User: What is the target here, and what does the starting binder look like? I have these sequences.
Target, ZapA: MDKKSIKVEIYGAQYTLRASDEDEMKVRKVAQLVDRIMKEIKSRTGYDSPANLAILAALNIADQLYDSQEQFEKIARRLIDNLDRVLTTTS
Starting binder, an antibody Fv with a heavy chain variable domain (HC) and a light chain variable domain (LC): VH: QVQLQQPGAELVKPGASVKLSCKASGYTFSFHSMNWVKQRPGQGLEWIGNVLVLFRNTNYNEKFKNKATLTVDTSSSTAYMQLSSLTSDDSAFYYCVREKVIGGYYWGQGTLVTVSA VL: EIVMTQAAPSVPVTPGESVSISCRSSKSLSLVDGYNLLNWFLQRPGQSPQLLIYRASNRFSGVPDRFSGSGSETAFTLRTSRVEAEDVGVYYCMQDLQLPFTFGSGTKLELK

The two are predicted to dock like this:
């Protein structure tokens, strides 16, 4: 119910966010994930443009989200196909 | 499914150059890095360099900066490594290795380069 | 340049045994607390290397759960429980914290 100011650090920059007590741990974990991904990319490539590192991190997170949604749809389709087969062969 | 297709072998003469290819499929080529690794038969692994494809950012191991040139062709999802001034020391397996930006490595099967007089 | 050391060049094993392989780095591989940029690869005879573990303790997709990684900073261990015949090969650690990436010299797992 009550919101408070939470300070997070992402790739050396500080941001102040408003969040409830319930959401505080999630907000900190999300910020830490983005911070780590940007630092990993910089470590492995030597490329140090914060704006472009953030863009690349976002592209990779979105790409992984997209792939995960496709895998879920494939599993759901296989389950539906299996049910249809059972229903048509048990008559 | 990630696949990195490399020619199996290249036979080249000393002093010549060779351009090795690595055709990628099964992932978005521009979102990741491509690395190259050398392995002499029966020996360990040496990192040659990489390309961060989206931004064409290229890094070389100092040992190979005058030997290898790394390029990419995003229209064909293909990475290239040119090796120049070949000597018998350059005879080895050369692997392309796709680095998933958020963690992970996929290896090609390697190209055996043989430098023969 | 970060030096990676695998002190044991080979480890003889009997199928079904558990085994540990060690790797040390000349500098800490910690990027941030709890995240160490250390990878383990297996190269089976006649094959290219394949990733087993990344970020010191994360199993790569498709890797059996008998493989696990542990360690932090400068000392790392790969463990495999109940060794199978397909686990024979050379195990390499590699750091990707700093360019150039560097590999250990390898530890060969051999059936005795």
């Amino acid at each position: 119910m009550d919101k408070k100011s939470i300070k997070v650090e992402i790739y050396g920059a500080q941001y102040t966010l408003r969040a409830s007590d319930e959401d505080e741990m999630k907000v900190r974990k999300v910020a830490q994930l983005v911070d780590r991904i940007m630092k990993e990319i910089k470590s492995r490539t030597g490329y140090d443009s914060p704006a472009n590192l953030a863009i690349l991190a976002a592209l990779n997170i979105a790409d992984q989200l997209y792939d995960s949604q496709e895998q879920f749809e494939k599993i759901a389709r296989r389950l539906i196909d299996n049910l249809d087969r059972v229903l048509t062969t048990t008559s | 499914q990630v696949q990195l297709q490399q020619p199996g072998a290249e036979l080249v003469k000393p002093g010549a150059s060779v351009k090795l290819s690595c055709k990628a499929s099964g992932y978005t080529f521009s979102f990741h890095s491509m690395n190259w690794v050398k392995q002499r038969p029966g020996q360990g692994l040496e990192w040659i360099g990489n390309v961060l494809v989206l931004f064409r950012n290229t890094n070389y191991n100092e040992k190979f900066k005058n030997k290898a040139t790394l390029t990419v062709d995003t229209s064909s999802s293909t990475a290239y490594m040119q090796l120049s001034s070949l000597t018998s020391d350059d005879s080895a397996f050369y692997y392309c290795v796709r680095e998933k930006v958020i963690g992970g490595y996929y290896w090609g099967q390697g190209t055996l380069v043989t430098v023969s007089a | 340049e970060i030096v990676m050391t695998q002190a044991a060049p080979s480890v003889p094993v009997t199928p079904g045994e558990s085994v540990s392989i060690s790797c040390r780095s000349s500098k800490s591989l910690s990027l941030v607390d709890g995240y160490n940029l250390l990878n383990w690869f297996l190269q089976r005879p006649g094959q290219s290397p394949q990733l087993l573990i990344y970020r010191a303790s994360n199993r790569f997709s498709g890797v059996p759960d008998r493989f696990s990684g542990s360690g932090s900073e400068t000392a790392f261990t790969l463990r495999t429980s109940r060794v199978e015949a397909e686990d024979v090969g050379v195990y390499y650690c590699m750091q990707d914290l700093q360019l150039p990436f560097t590999f250990g010299s390898g530890t060969k797992l051999e059936l005795k």

Model: The target is the cell division protein ZapA from a Poribacteria bacterium, and the sequence may be only one domain of it. ZapA is known as a bacterial partner of the division protein FtsZ. Structures and binding effects here are all computational predictions; nothing has been measured.

User: Where does the binder sit on it?

Model: Residue numbers run sequentially along each chain, not by an antibody numbering scheme. The modelled site is mostly helical, spanning target residues Asp35 to Gln64, with Tyr47 in a loop. It mixes greasy side chains (Ile37, Ile41, Ile55, Leu56, Leu59) with charged ones (Arg36, Lys39, Glu40, Arg44, Asp63). HC covers much of the greasy part and the Tyr47 loop, while LC lies mainly over Arg36, Lys39, Glu40 and Arg44. This starting design is the first baseline.

User: Take L99G in LC. Leu99, in CDR-L3, packs against target Arg44 and Thr45. Is predicted binding lower or higher after the mutation?

Model: Neither; it is predicted to be essentially the same, so the baseline stays. Gly99 has only a faint contact with target Ser43. HC Asn59 now packs on target Thr45, which may partly make up for the lost leucine, although HC Asn50 loses its hydrogen bond to the backbone of target Arg44.

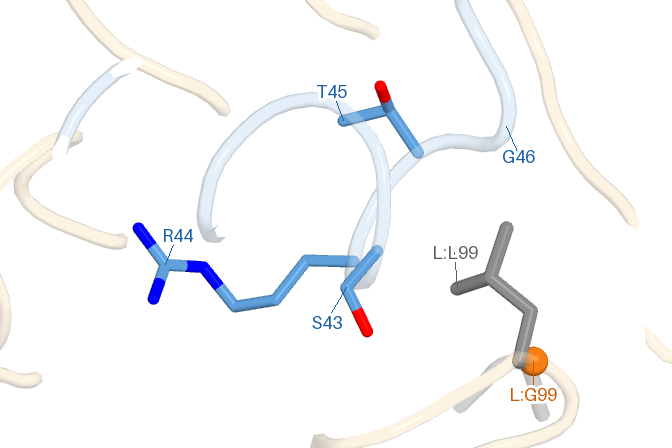
LC L99G, with the old side chain in gray, the new residue in orange and target residues Ser43, Arg44, Thr45 and Gly46 in blue. Dashes in these pictures mark polar contacts in a single prediction; the description keeps to bonds found in a majority of the models.

User: Next, a double variant: V101M in HC and D96G in LC. Val101, in CDR-H3, packs on target Ile41 and Asn60, and its backbone hydrogen-bonds to target Arg44. Asp96, in CDR-L3, forms a salt bridge with that same arginine. Does the pair hurt predicted binding?

Model: Yes, the variant is predicted to bind worse, and the baseline stays. Met101 keeps all of valine's contacts, but Gly96 has no side chain to pair with target Arg44 and only grazes it. Losing a negative charge beside an arginine is a plausible cause, though the two mutations are not tested apart.

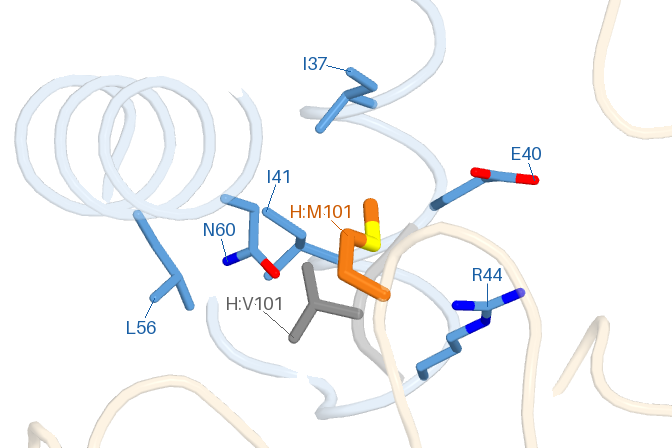
HC V101M beside target residues Ile37, Glu40, Ile41, Arg44, Leu56 and Asn60.

User: What about N50W in HC with Y35D in LC? Asn50, in CDR-H2, hydrogen-bonds to the backbone of target Arg44, and Tyr35, in CDR-L1, packs on target Arg36. Is this variant likely to gain or lose affinity?

Model: Likely to lose affinity, and by a large margin in the predictions. The baseline is unchanged. Neither Trp50 nor Asp35 can be placed reliably in the model, so the contacts cannot say which mutation is responsible.

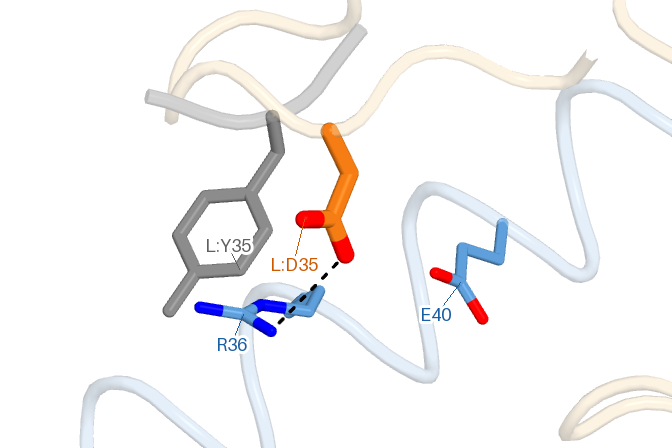
LC Y35D beside target residues Arg36 and Glu40.

User: Y35D also appears with L54V in HC. Leu54, in CDR-H2, makes only slight contact with target Leu56 and Leu59; LC Tyr35 still starts out packed on target Arg36. What consequence is predicted for binding?

Model: Binding is predicted to become much weaker, so the baseline stays. Val54 keeps a slight contact with target Leu56. Asp35 does form a salt bridge with target Arg36, but it also sits near target Glu40, a like charge, and LC Arg55 loses its own salt bridge to that glutamate. Charge repulsion may contribute. Y35D is common to both sharply weaker variants, which makes it a suspect, not a proven cause.

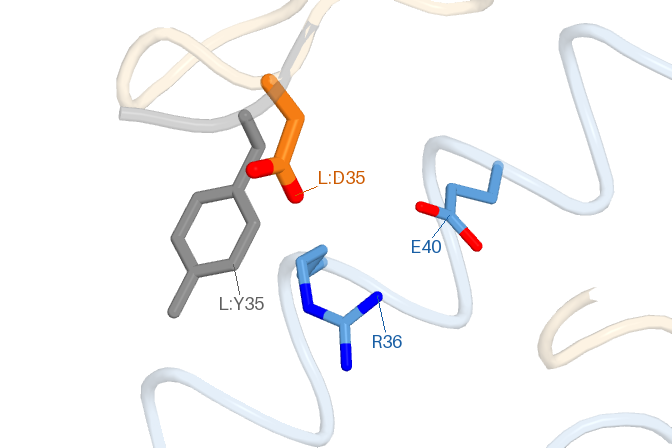
LC Y35D in the second pairing, beside target residues Arg36 and Glu40.

User: Now S33N and F55I, both in HC. Ser33, in CDR-H1, lightly touches target Thr45. Phe55, in CDR-H2, packs on target Tyr47, Asn52 and Leu56. Is predicted binding higher or lower?

Model: Lower, by prediction, and the baseline holds. Asn33 touches target Thr45 as lightly as serine did. Ile55 keeps only target Tyr47, and HC Leu52 and Asn57 lose their packing on that tyrosine too. A likely reason is that isoleucine lacks the flat aromatic face of phenylalanine, though S33N is not ruled out.

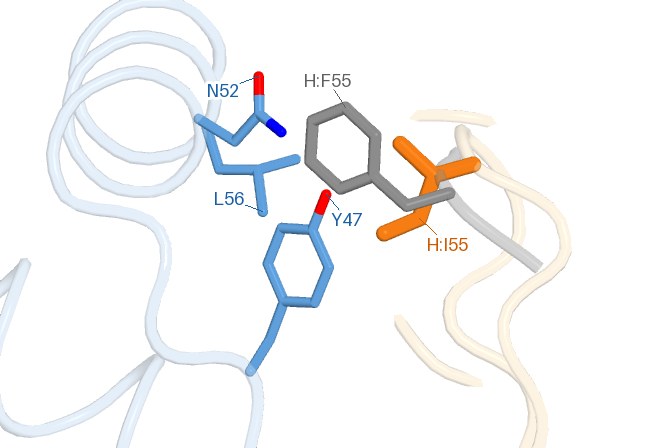
HC F55I beside target residues Tyr47, Asn52 and Leu56.

User: Try F55L with N57T, again in HC. Phe55 has the contacts just described; Asn57, also in CDR-H2, packs on target Tyr47 and hydrogen-bonds to the backbone of target Thr45. Does this hurt predicted binding?

Model: Yes, predicted binding is worse, and the baseline remains. Leu55 packs only on target Tyr47, and Thr57 merely skims Thr45 and Tyr47 without the hydrogen bond. Losing the aromatic ring, the asparagine's polar contact or both could account for it.

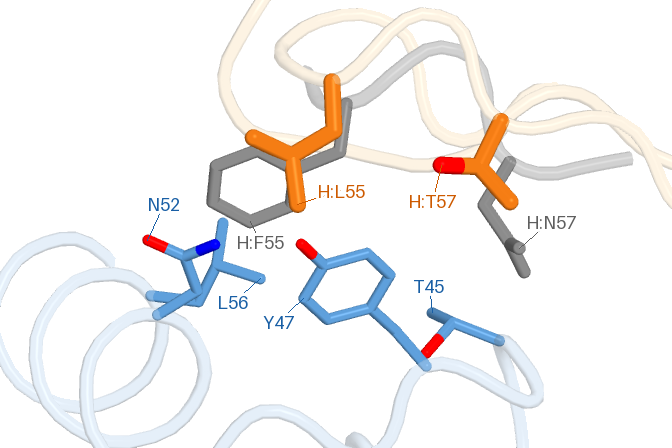
HC F55L and N57T beside target residues Thr45, Tyr47, Asn52 and Leu56.

User: In LC, consider R55K with L99Y. Arg55, in CDR-L2, forms a salt bridge with target Glu40 while lying near the like-charged Arg36. Leu99 packs on target Arg44 and Thr45. Is affinity likely to rise or fall?

Model: Likely to fall, with a large predicted loss. The baseline stays. The model gives no dependable position for Lys55 or Tyr99, so the contacts neither explain the drop nor divide it between the two.

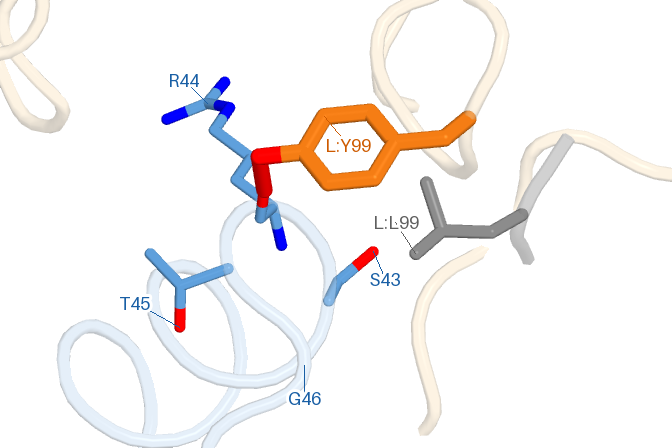
LC L99Y beside target residues Ser43, Arg44, Thr45 and Gly46.

User: Also in LC, L31F with F101W. Leu31, in CDR-L1, packs on target Lys39 and Glu40; Phe101, in CDR-L3, packs on target Arg44. What would this do to predicted binding?

Model: It makes predicted binding weaker, so the baseline is kept. Phe31 retains both contacts and adds target Ser43, but Trp101 has little hold on target Arg44. Over on HC, Phe55 loses target Leu56 and Ile102 loses target Ile37. The larger side chains may disturb the fit, but the pair leaves the culprit open.

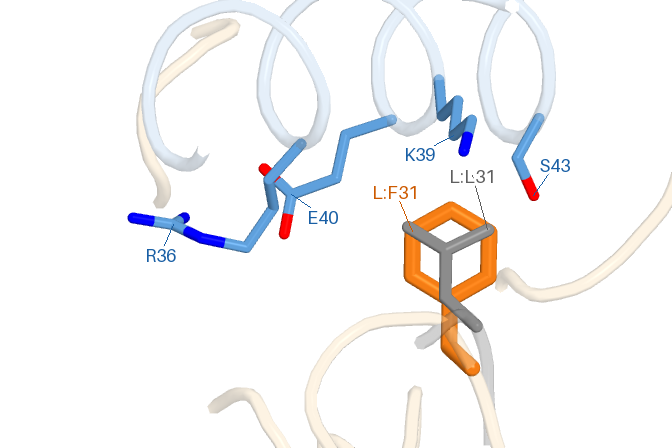
LC L31F beside target residues Arg36, Lys39, Glu40 and Ser43.

User: How about L31Y in LC with Y105F in HC? Leu31 packs on target Lys39 and Glu40, while Tyr105, in CDR-H3, makes a faint contact with target Arg44. Is predicted binding higher or lower?

Model: Lower in the predictions; the baseline stands. Tyr31 gains packing on target Ser43 and a hydrogen bond to the backbone of target Lys39, while Phe105 has no lasting target contact. LC Asp96 also stops packing on target Arg44. Extra contacts at position 31 evidently don't guarantee a better prediction, and the cause stays unresolved between the two mutations.

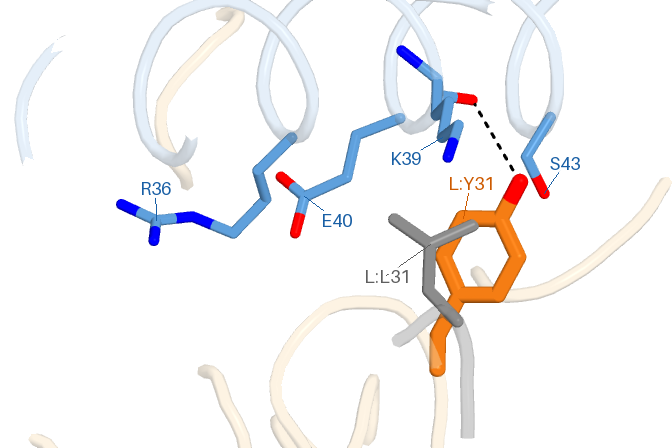
LC L31Y beside target residues Arg36, Lys39, Glu40 and Ser43.

User: A single mutation, L52R in HC. Leu52, in CDR-H2, packs on target Thr45, Tyr47 and Leu56. Does arginine hurt predicted binding?

Model: Yes, severely, according to the predictions, and the baseline is unchanged. Arg52 gains a salt bridge with target Asp48 and a hydrogen bond to target Thr45. Yet it loses target Tyr47, as do HC Phe55 and Asn57. Putting a charged side chain into a largely greasy contact probably costs more than the new polar bonds return.

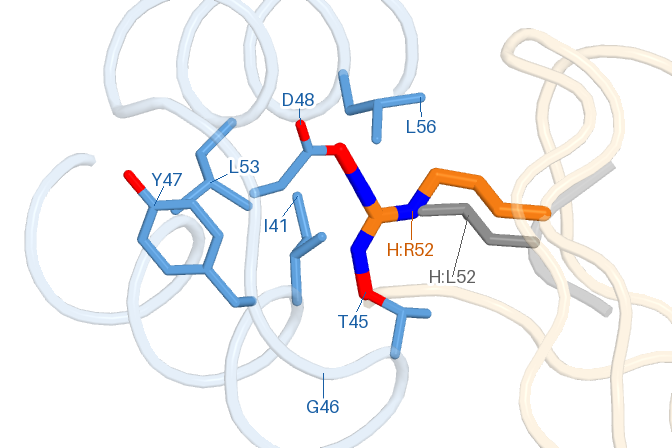
HC L52R beside target residues Ile41, Thr45, Gly46, Tyr47, Asp48, Leu53 and Leu56.

User: And V32W in LC? Val32, in CDR-L1, only brushes target Asp35 and Lys39. Would affinity likely rise or fall?

Model: Likely fall; the variant is predicted to be worse, and the baseline stays. Trp32 packs on target Arg36, so it gains a contact without a predicted benefit. Its bulk may fit poorly, but the contacts alone don't show why.

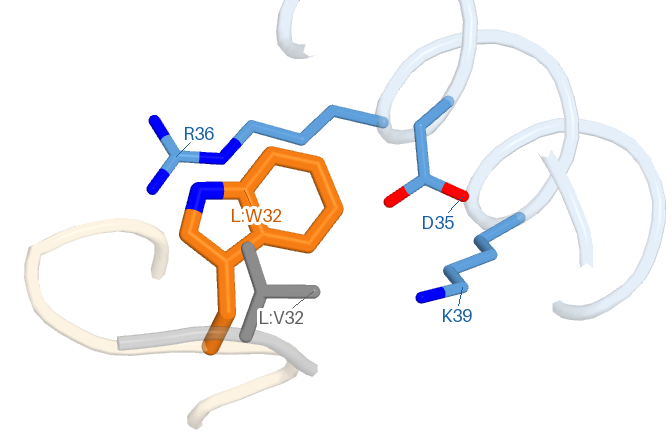
LC V32W beside target residues Asp35, Arg36 and Lys39.

User: Consider F31L in HC. Phe31, in CDR-H1, packs on target Leu59 and Asp63, and its backbone hydrogen-bonds to target Asn60. What is the predicted consequence?

Model: None to speak of; predicted binding is about the same and the baseline stays. Leu31 reproduces every one of those contacts, and HC Thr28 gains a hydrogen bond to target Asp63. One greasy side chain seems able to stand in for another here.

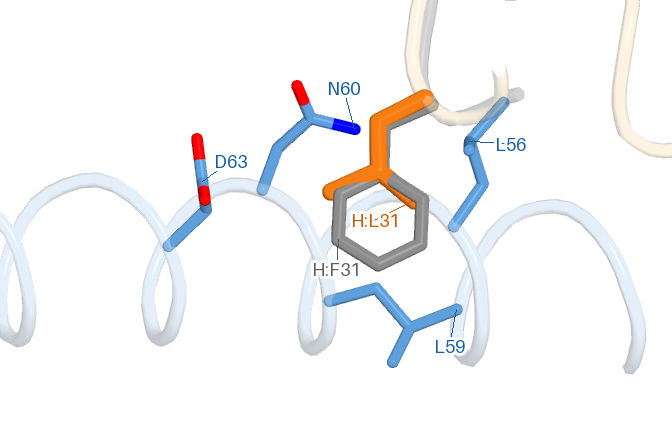
HC F31L beside target residues Leu56, Leu59, Asn60 and Asp63.

User: Same position, F31I in HC, replacing the same phenylalanine with the same contacts. Is predicted binding higher or lower?

Model: Higher. This variant is predicted to bind better and becomes the new baseline. Ile31 keeps the phenylalanine's contacts and also packs on target Asn60. HC Thr28 again bonds to target Asp63, but it did so with leucine too, so that can't explain the difference. Isoleucine's branched shape may suit the spot slightly better.

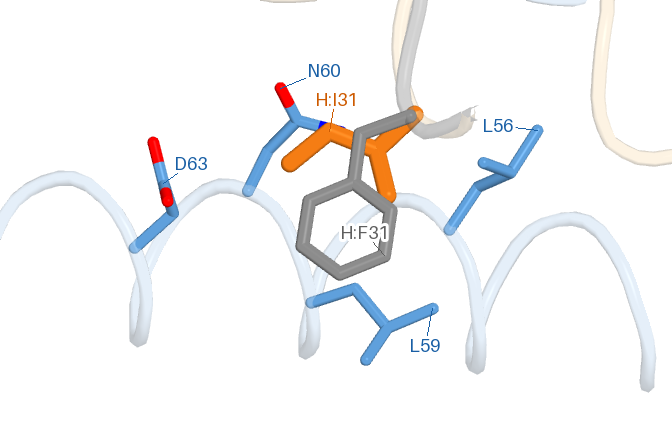
HC F31I beside target residues Leu56, Leu59, Asn60 and Asp63.

User: On that new baseline, T28A and H32S in HC. Both positions are in CDR-H1: Thr28 hydrogen-bonds to target Asp63, and His32 to target Asn60. Does losing them hurt predicted binding?

Model: No, predicted binding is essentially unchanged, and the F31I baseline stays. Ala28 only grazes target Asp63, and Ser32 has no stable target contact. These two polar bonds at the edge of the greasy patch appear to add little.

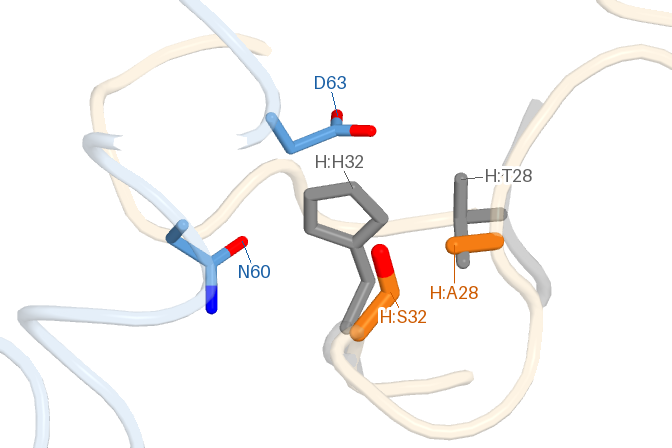
HC T28A and H32S beside target residues Asn60 and Asp63.

User: Still on the F31I baseline, F55Y in HC with L99P in LC. Phe55 packs on target Tyr47, Asn52 and Leu56; Leu99 packs on target Arg44 and Thr45. Is the variant likely to gain or lose affinity?

Model: Likely to gain affinity: it is predicted to be better and becomes the baseline. Tyr55 keeps all of phenylalanine's packing and adds a hydrogen bond to the backbone of target Asn52. Pro99 packs on target Arg44 but not Thr45. An aromatic ring that can also make a polar contact is a sensible explanation, though L99P could share the credit.

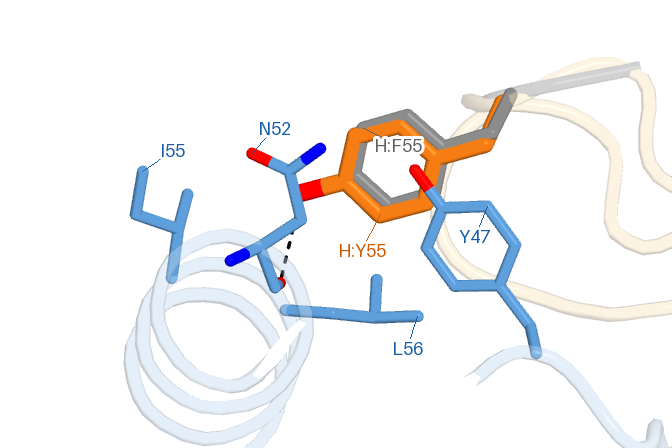
HC F55Y beside target residues Tyr47, Asn52, Ile55 and Leu56.

User: So which design ends up best?

Model: The one carrying F31I and F55Y in HC and L99P in LC. It is predicted to bind better than the starting design, with moderate confidence in its modelled interface. Whether it truly binds is unknown.
Final binder, HC and LC: VH: QVQLQQPGAELVKPGASVKLSCKASGYTFSIHSMNWVKQRPGQGLEWIGNVLVLYRNTNYNEKFKNKATLTVDTSSSTAYMQLSSLTSDDSAFYYCVREKVIGGYYWGQGTLVTVSA VL: EIVMTQAAPSVPVTPGESVSISCRSSKSLSLVDGYNLLNWFLQRPGQSPQLLIYRASNRFSGVPDRFSGSGSETAFTLRTSRVEAEDVGVYYCMQDLQPPFTFGSGTKLELK

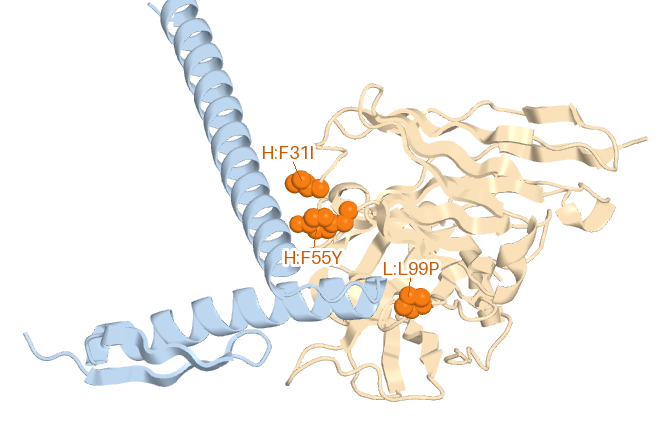
The whole final complex, with the target in pale blue, the binder in pale orange and the side chains changed from the start as orange spheres.

User: What does this target want from a binder?

Model: The predictions favor a greasy HC surface over the target's helices and the Tyr47 loop, with charges placed to match on the LC side. At HC 31, a greasy side chain works, and isoleucine is preferred over phenylalanine or leucine. At HC 52, keep leucine; arginine is strongly disfavored, even with a salt bridge. At HC 55, keep an aromatic, perhaps tyrosine: isoleucine and leucine both came with weaker predictions, though always alongside another mutation.

On LC, an acid at 96 suits target Arg44, and tyrosine at 35 looks worth keeping, since aspartate there accompanied two large predicted losses. Both lessons rest on double variants. Leave LC 31 as leucine and LC 32 as valine, because bulkier aromatics there gained contacts without a predicted gain in binding, although those at 31 were never tested alone. LC 99 doesn't need leucine: glycine holds level and proline is compatible with improvement, while tyrosine appeared only in a much weaker pair. The hydrogen bonds from HC 28 and 32 look dispensable.

Above all, avoid judging a mutation by the number of contacts it adds. In these predictions, matching greasy to greasy and charge to opposite charge is the safer guide.